# Design review: substitutions in a nanobody against a FAD synthase middle domain-containing protein

The target is the FAD synthase middle domain-containing protein from a Chloroflexota bacterium.

Target sequence, possibly a single domain: MYDYLEKGQVVHSSSFDIMVGESFFAKELEQIQNKFLDVDIGSYPFSRDEKYGATLVIRSTNEKNLGVCENLVKQMISETNHE

Starting nanobody, numbered sequentially rather than by an antibody scheme: QVQLQESGGGLVQAGGSLRLSCAASERISENYSMGWFRQGPGKEREFAAAISLILDVPYYADSVKGRFTISRDNDKNTVYLQMNSLKPDDTAVYYCAATTSLFRLGVRNAREYDYWGQGTQVTVSS

The predicted pose of the binder on its target:
Amino acid sequence: MYDYLEKGQVVHSSSFDIMVGESFFAKELEQIQNKFLDVDIGSYPFSRDEKYGATLVIRSTNEKNLGVCENLVKQMISETNHE
Amino acid sequence: QVQLQESGGGLVQAGGSLRLSCAASERISENYSMGWFRQGPGKEREFAAAISLILDVPYYADSVKGRFTISRDNDKNTVYLQMNSLKPDDTAVYYCAATTSLFRLGVRNAREYDYWGQGTQVTVSS
Repeated sequence: MYDYLEKGQVVHSSSFDIMVGESFFAKELEQIQNKFLDVDIGSYPFSRDEKYGATLVIRSTNEKNLGVCENLVKQMISETNHE
Repeated sequence: QVQLQESGGGLVQAGGSLRLSCAASERISENYSMGWFRQGPGKEREFAAAISLILDVPYYADSVKGRFTISRDNDKNTVYLQMNSLKPDDTAVYYCAATTSLFRLGVRNAREYDYWGQGTQVTVSS
């Protein structure tokens, strides 16, 4: 997690890796995104060291909604990896 | 402890409709999903439908998609399963249940559910 400035506002940022392809979580991530209109969630695929997955980056000026969104994303990752 | 009670089961002819209700004994946290499972004669219990309360997102088994609709009443701690175009294969005991899982893979897994109702019989005659 780190902060940066955009248009004079502090933007809070957090990131998490998920070790499956986008098809396994894209719908779930969209469900979370639709719940939080003031939080932006980006998905950035990677392939490194025999691992395939995506880095999920969550950004918002709203620290409270960022925190709730982070918890939902963490639970999505946990439920996806549990299989 | 949350107690779940199903109602609305009964006997119906093929092609008919029933609406099941699941009442919770107290307000259920938005961190829960509510689900319906069913167990037909001589069969294992199987997932039918669930709804994530915080996301307000429904999930359906392929066998019921398009025929069953899950919904909730925010004010009454109640979840509904509207069952249309019923077939003899839908005959089962239907169980309401609650889980802290929120997403497709978790909500379909009966082992993730901590609270279960007693079940209501649905019988569909040919």

Every structure and outcome here is a computational prediction, and none has been confirmed by experiment.

## 1. Leu102Tyr

Leu102Tyr, in the nanobody's CDR3, is predicted to be very harmful. Leucine rests against target Gln75 and makes a backbone hydrogen bond to target Glu79. With tyrosine, the nanobody cannot be placed reliably, so the contacts offer no explanation. The starting design stays.

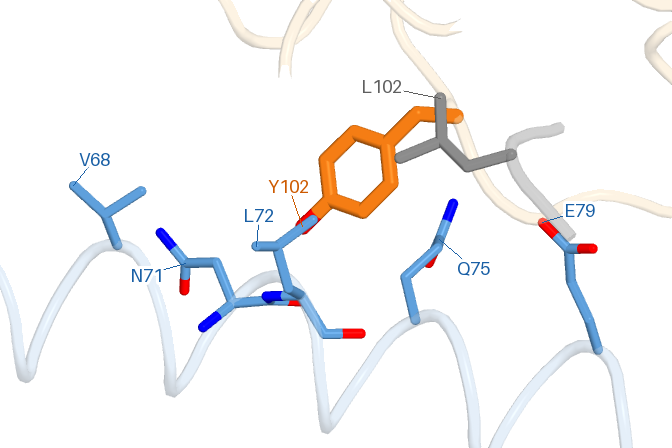
Leu102Tyr, with the old side chain gray, the new one orange, and target residues including Leu72, Gln75 and Glu79 blue. Only one of the repeated predictions is pictured each time, with dashes for its possible hydrogen bonds; the description keeps to bonds found in a majority of the models.

## 2. Thr100Asp + Phe103Tyr

Predicted affinity is lower with Thr100Asp + Phe103Tyr, and the pair is dropped. In CDR3, the Thr100 backbone hydrogen-bonds to target Gln75, while Phe103 lies against target Glu28, Ile32, Gln75, Met76 and Glu79. The new binding arrangement is uncertain, and this design alone cannot separate the two substitutions.

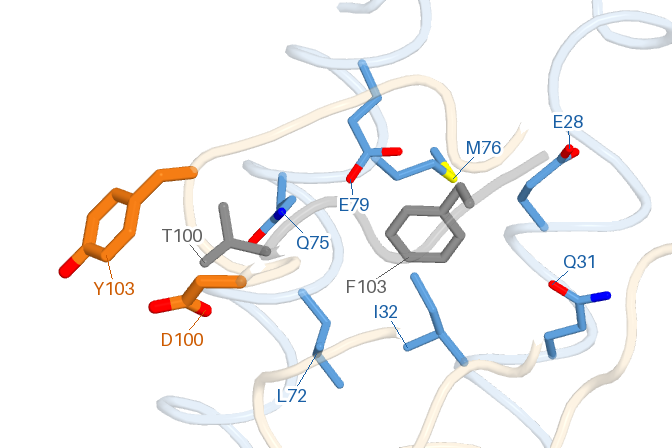
Thr100Asp + Phe103Tyr overlaid on the earlier pose, with target residues including Ile32, Gln75, Met76 and Glu79.

## 3. Leu105Phe

Leu105Phe is predicted to stabilize the complex, giving the best design so far. Leucine at this CDR3 position leans only on target Glu83, whereas phenylalanine also reaches target Phe24, Glu28, Glu79 and Thr80. The broad ring probably covers surface that leucine leaves open.

Nearby, nanobody Arg104 gains packing against target Glu28 and a hydrogen bond to the target's Phe24 backbone, and the backbone of nanobody Gly106 bonds to target Glu79. Nanobody Tyr59 loses its hydrogen bond to target Gln31.

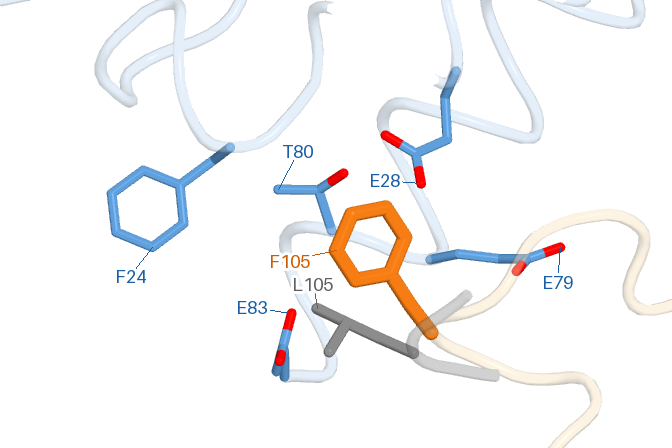
Leu105Phe beside target Phe24, Glu28, Glu79, Thr80 and Glu83.

## 4. Thr100Arg

Thr100Arg is predicted to be helpful and is carried forward. Threonine by now only grazes target Gln75, and arginine merely brushes target Gln75 and Glu79, while nanobody Leu55 loses its packing against target Ile32. These contacts do not explain the gain, although a positive charge may suit the acidic surface nearby.

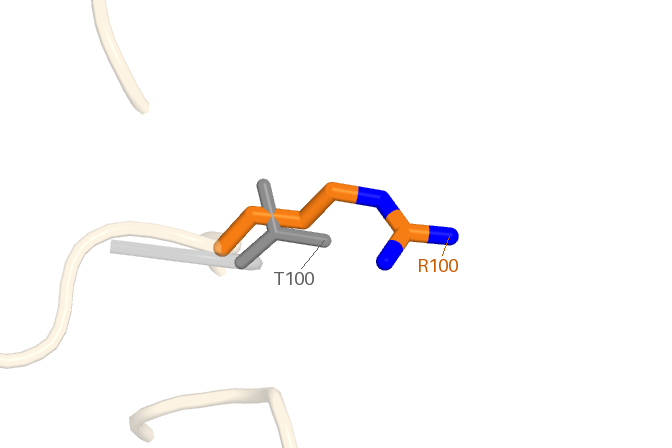
Thr100Arg, with no target residue close enough to be drawn.

## 5. Ile54Trp

In CDR2, Ile54Trp is predicted to diminish binding sharply. Isoleucine sits against target Leu72, with its backbone hydrogen-bonded to target Lys35. Tryptophan may be too bulky here, though no dependable arrangement emerges to confirm that. Ile54 stays.

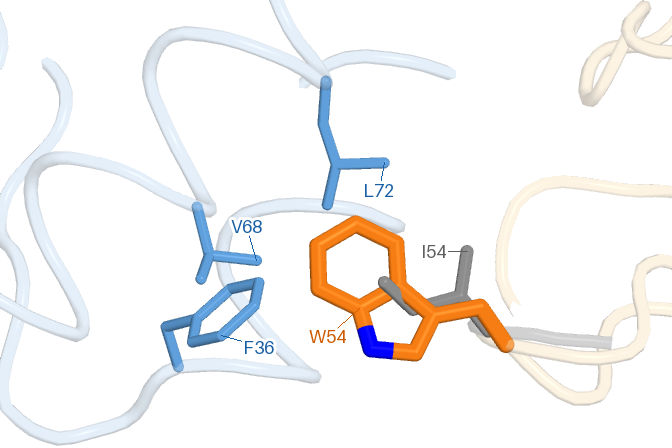
Ile54Trp overlaid on the earlier pose, with target Phe36, Val68 and Leu72.

## 6. Arg104Leu

The Arg104Leu design is inferior by the score and is set aside. This CDR3 arginine lies along target Glu28, forms a salt bridge with it and hydrogen-bonds to the target's Phe24 backbone. Leucine hardly reaches that glutamate and can make neither polar interaction, which probably accounts for the loss.

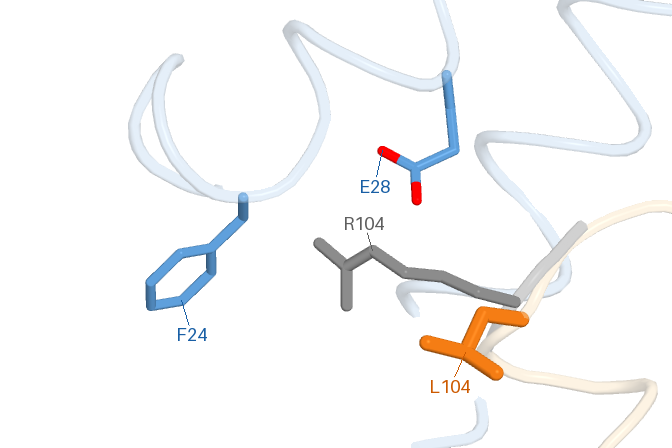
Arg104Leu beside target Phe24 and Glu28.

## 7. Phe105Met

Phe105Met is predicted to destabilize the complex greatly. The ring spans target Phe24, Phe25, Glu28, Glu79 and Thr80, whereas methionine only skims Glu79. Nanobody Leu55 regains target Ile32, but nanobody Arg104 loses its hold on target Phe24 and Glu28. Phe105 is kept, and its rigid ring seems both to fill this patch and to position its neighbor.

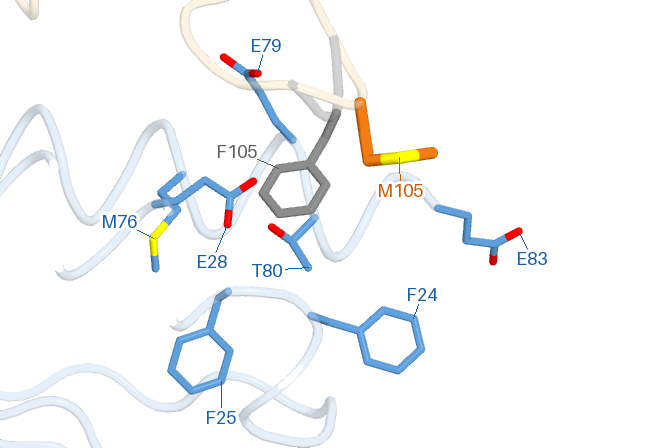
Phe105Met among target residues including Phe24, Phe25, Glu28, Glu79 and Thr80.

## 8. Leu55Ile + Leu102Tyr

With Leu55Ile + Leu102Tyr, predicted affinity is much lower, so neither is kept. CDR2 residue 55 trades faint contacts with target Gln31, Ile32, Lys35 and Leu72 for packing against target Glu28. Tyr102 retains leucine's contacts and adds target Leu72. Design 1 casts suspicion on the tyrosine, but Ile55 may contribute too.

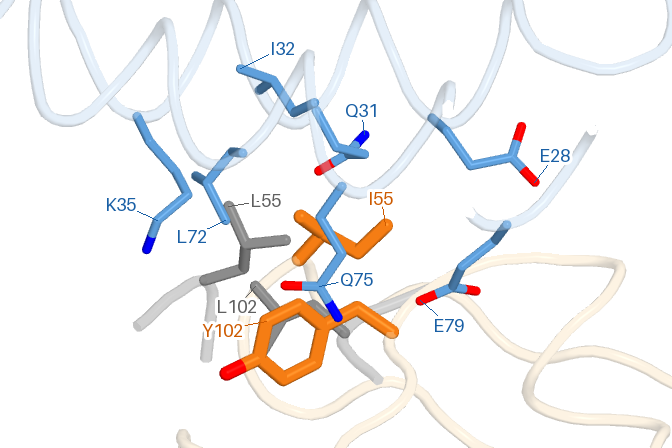
Leu55Ile + Leu102Tyr with target residues including Glu28, Lys35, Leu72 and Gln75.

## 9. Phe103Tyr

Alone, Phe103Tyr is predicted to be harmless but no improvement, so Phe103 stays. Tyrosine preserves the ring's packing and the backbone hydrogen bond to target Glu79, and adds a bond to the target's Leu72 backbone. That bond may only repay the cost of removing the hydroxyl from water. This points toward Asp100 as the liability in design 2, although the surrounding sequence differs.

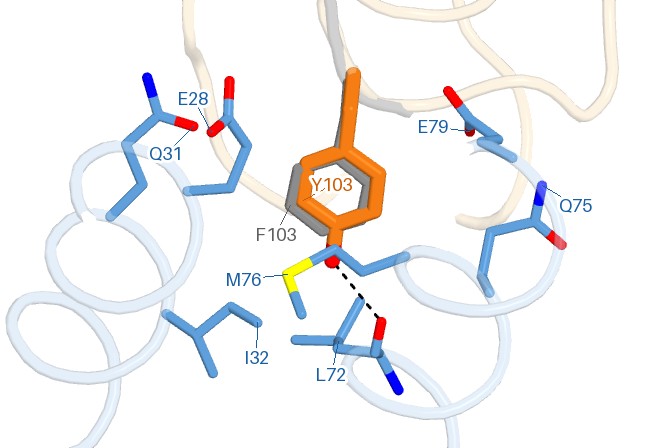
Phe103Tyr among target residues including Ile32, Leu72, Met76 and Glu79.

## 10. Arg100Ser + Phe103Asn

Arg100Ser + Phe103Asn is far inferior by the score and is discarded. The light contacts of Arg100 and the extensive packing of Phe103 give way to an uncertain placement. Replacing the ring with a small polar amide is a plausible cause, but the positive charge disappears at the same time.

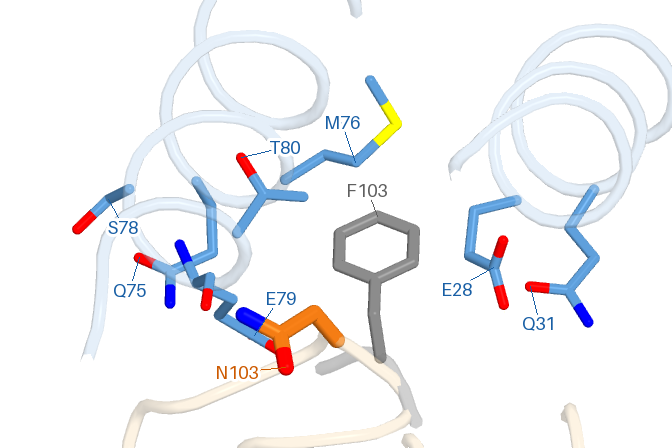
Phe103Asn overlaid on the earlier pose, with target residues including Glu28, Gln75, Met76 and Glu79.

## 11. Asn109Gln

Asn109Gln leaves predicted affinity about the same and is not adopted. This CDR3 asparagine has no lasting contact with the target, and the longer glutamine just grazes target Glu83, suggesting a peripheral position.

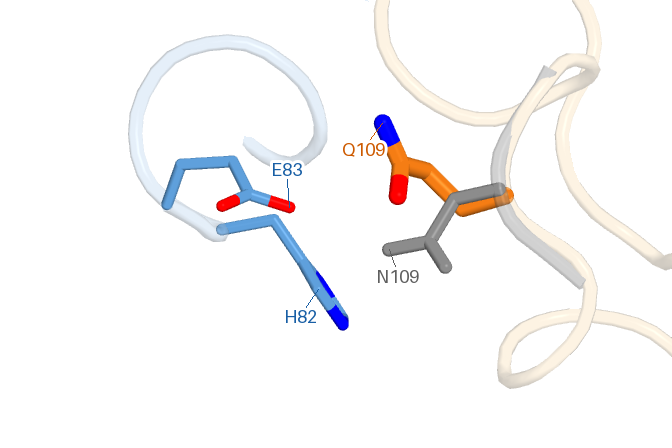
Asn109Gln beside target His82 and Glu83.

## 12. Leu102Phe

Leu102Phe is predicted to diminish binding, so leucine remains. Phenylalanine keeps the packing against target Gln75 and the backbone bond to target Glu79, and also meets target Leu72. No lost contact explains the result. Together with the tyrosine designs, it suggests that an aromatic ring fits poorly here.

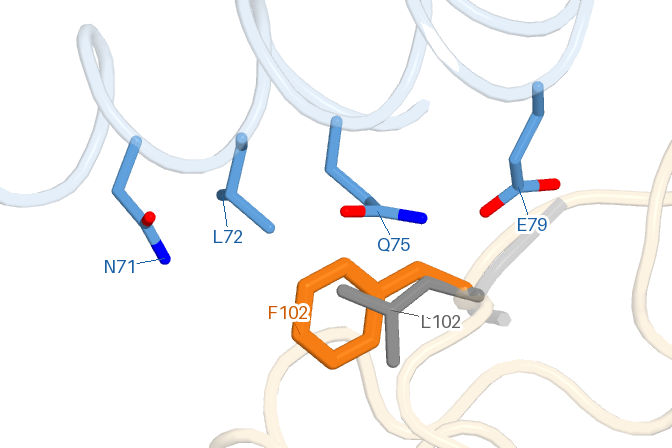
Leu102Phe beside target Asn71, Leu72, Gln75 and Glu79.

## 13. Arg100Leu + Phe103Leu

The pair Arg100Leu + Phe103Leu is predicted to be very harmful and is dropped. The modelled complex is too uncertain to assign new contacts. Leucine may fail to reproduce the flat ring's fit against target Ile32 and Met76, but the loss of Arg100 could also matter.

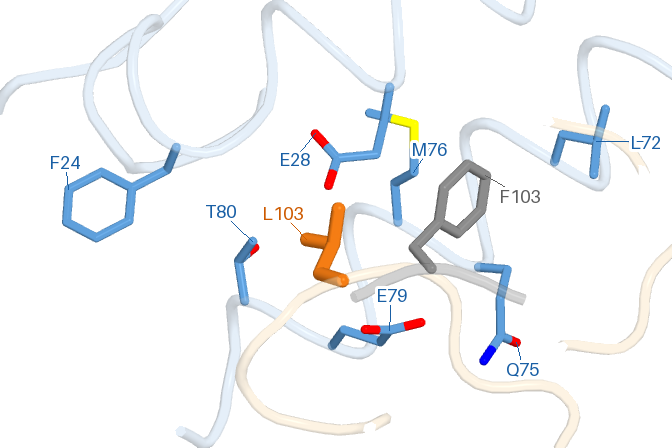
Phe103Leu with target residues including Glu28, Gln75, Met76 and Glu79.

## 14. Ser101Ala + Gly106Ser

Ser101Ala + Gly106Ser is predicted to boost binding, and both CDR3 substitutions join the best design so far. Ala101, like serine before it, only brushes target Gln75 and Glu79. Ser106 keeps glycine's backbone bond to target Glu79 and now also nestles against that residue. The added packing may explain the gain, but neither substitution is tested alone.

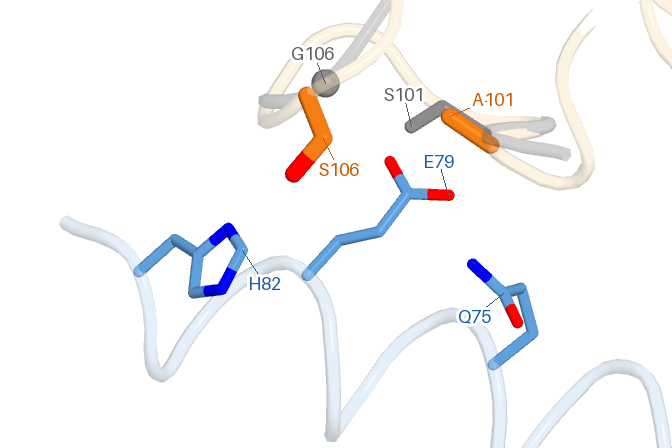
Ser101Ala + Gly106Ser beside target Gln75, Glu79 and His82.

## 15. Glu112Lys

Glu112Lys is predicted to be neutral and is not carried forward. The CDR3 glutamate has no persistent target contact, while lysine reaches target His82. That contact may be too exposed to add much.

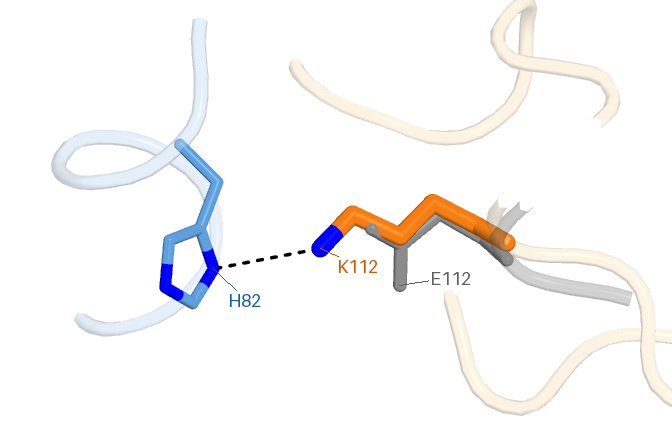
Glu112Lys beside target His82.

## 16. Ala101Glu

Predicted affinity is far lower with Ala101Glu. Where alanine makes only slight contact, glutamate presses against target Glu79, and nanobody Ser106 loses its backbone bond to that residue. Repulsion between the two negative charges probably disturbs the loop. Ala101 stays.

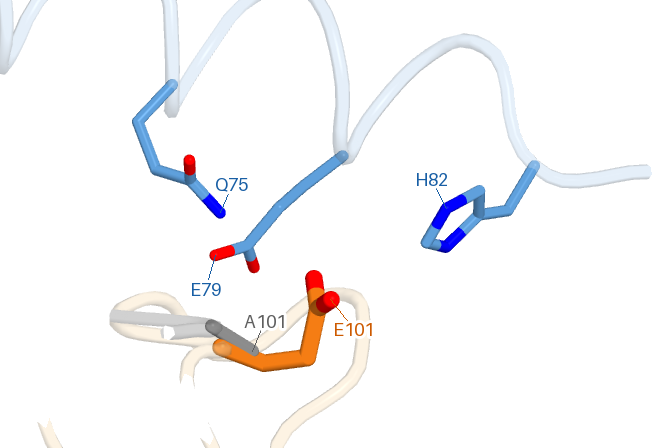
Ala101Glu beside target Gln75, Glu79 and His82.

## 17. Arg104Lys + Phe105Ile

Arg104Lys + Phe105Ile is predicted to destabilize the complex severely and is rejected. Neither new residue holds a steady contact, so the salt bridge to target Glu28 and the packing around target Phe24 and Phe25 vanish. Nanobody Ser106 now bonds to target Glu79 through its side chain instead of its backbone. Conserving charge and hydrophobicity appears insufficient, though the two effects cannot be separated.

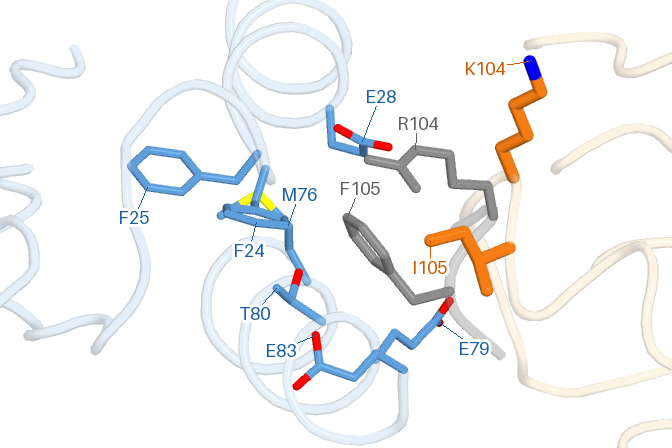
Arg104Lys + Phe105Ile with target residues including Phe24, Phe25, Glu28 and Glu79.

## 18. Ile54Leu + Val57Gly

By the score, Ile54Leu + Val57Gly is far inferior to the best design so far, and it is not kept. In CDR2, Ile54 engages target Lys35 and Leu72, and Val57 rests on target Gln31. The substituted nanobody finds no trustworthy placement. Altered shape at position 54, or lost packing and added flexibility at 57, could be responsible.

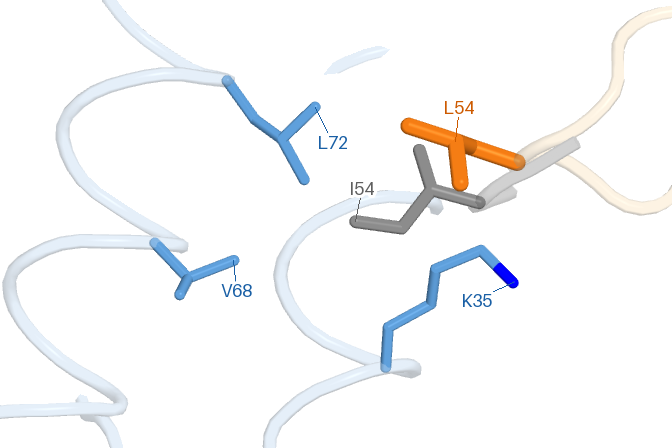
Ile54Leu beside target Lys35, Val68 and Leu72.

## The final design and what the target wants

The best overall is design 14, which carries Thr100Arg + Ser101Ala + Leu105Phe + Gly106Ser. Its predicted affinity is much higher than that of the starting design, and its interface is modelled with confidence.

Final sequence: QVQLQESGGGLVQAGGSLRLSCAASERISENYSMGWFRQGPGKEREFAAAISLILDVPYYADSVKGRFTISRDNDKNTVYLQMNSLKPDDTAVYYCAATRALFRFSVRNAREYDYWGQGTQVTVSS

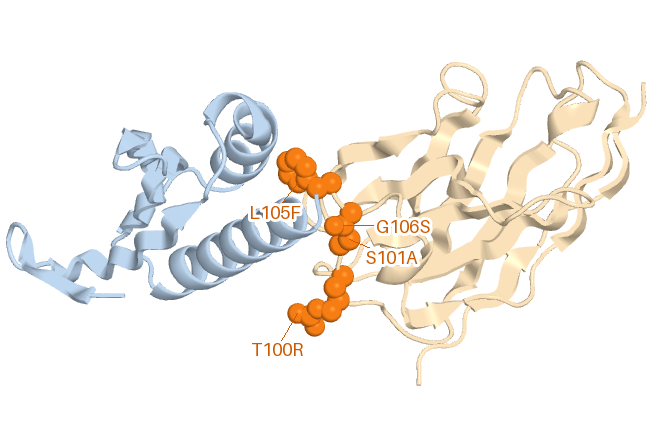
The whole final complex, with the target pale blue, the nanobody pale orange and side chains that differ from the start as orange spheres.

The predictions favor an interface carried by nanobody residues 102 to 106, lying against the target's helices. Position 102 prefers leucine to an aromatic ring. Position 103 suits phenylalanine or tyrosine against target Ile32 and Met76. Arginine at 104 pairs with target Glu28, and phenylalanine at 105 covers the patch around target Phe24, Phe25 and Thr80. The backbones of nanobody residues 102, 103 and 106 all hydrogen-bond to target Glu79.

Around this core, the predictions favor nanobody Arg100, Ala101 together with Ser106, and the original aliphatic Ile54, Leu55 and Val57 in CDR2. Positions 109 and 112 are indifferent to the substitutions tried. The predictions argue against tryptophan at 54, removing the ring at 105 and probably at 103, and placing a negative charge near target Glu79, at 101 and possibly at 100.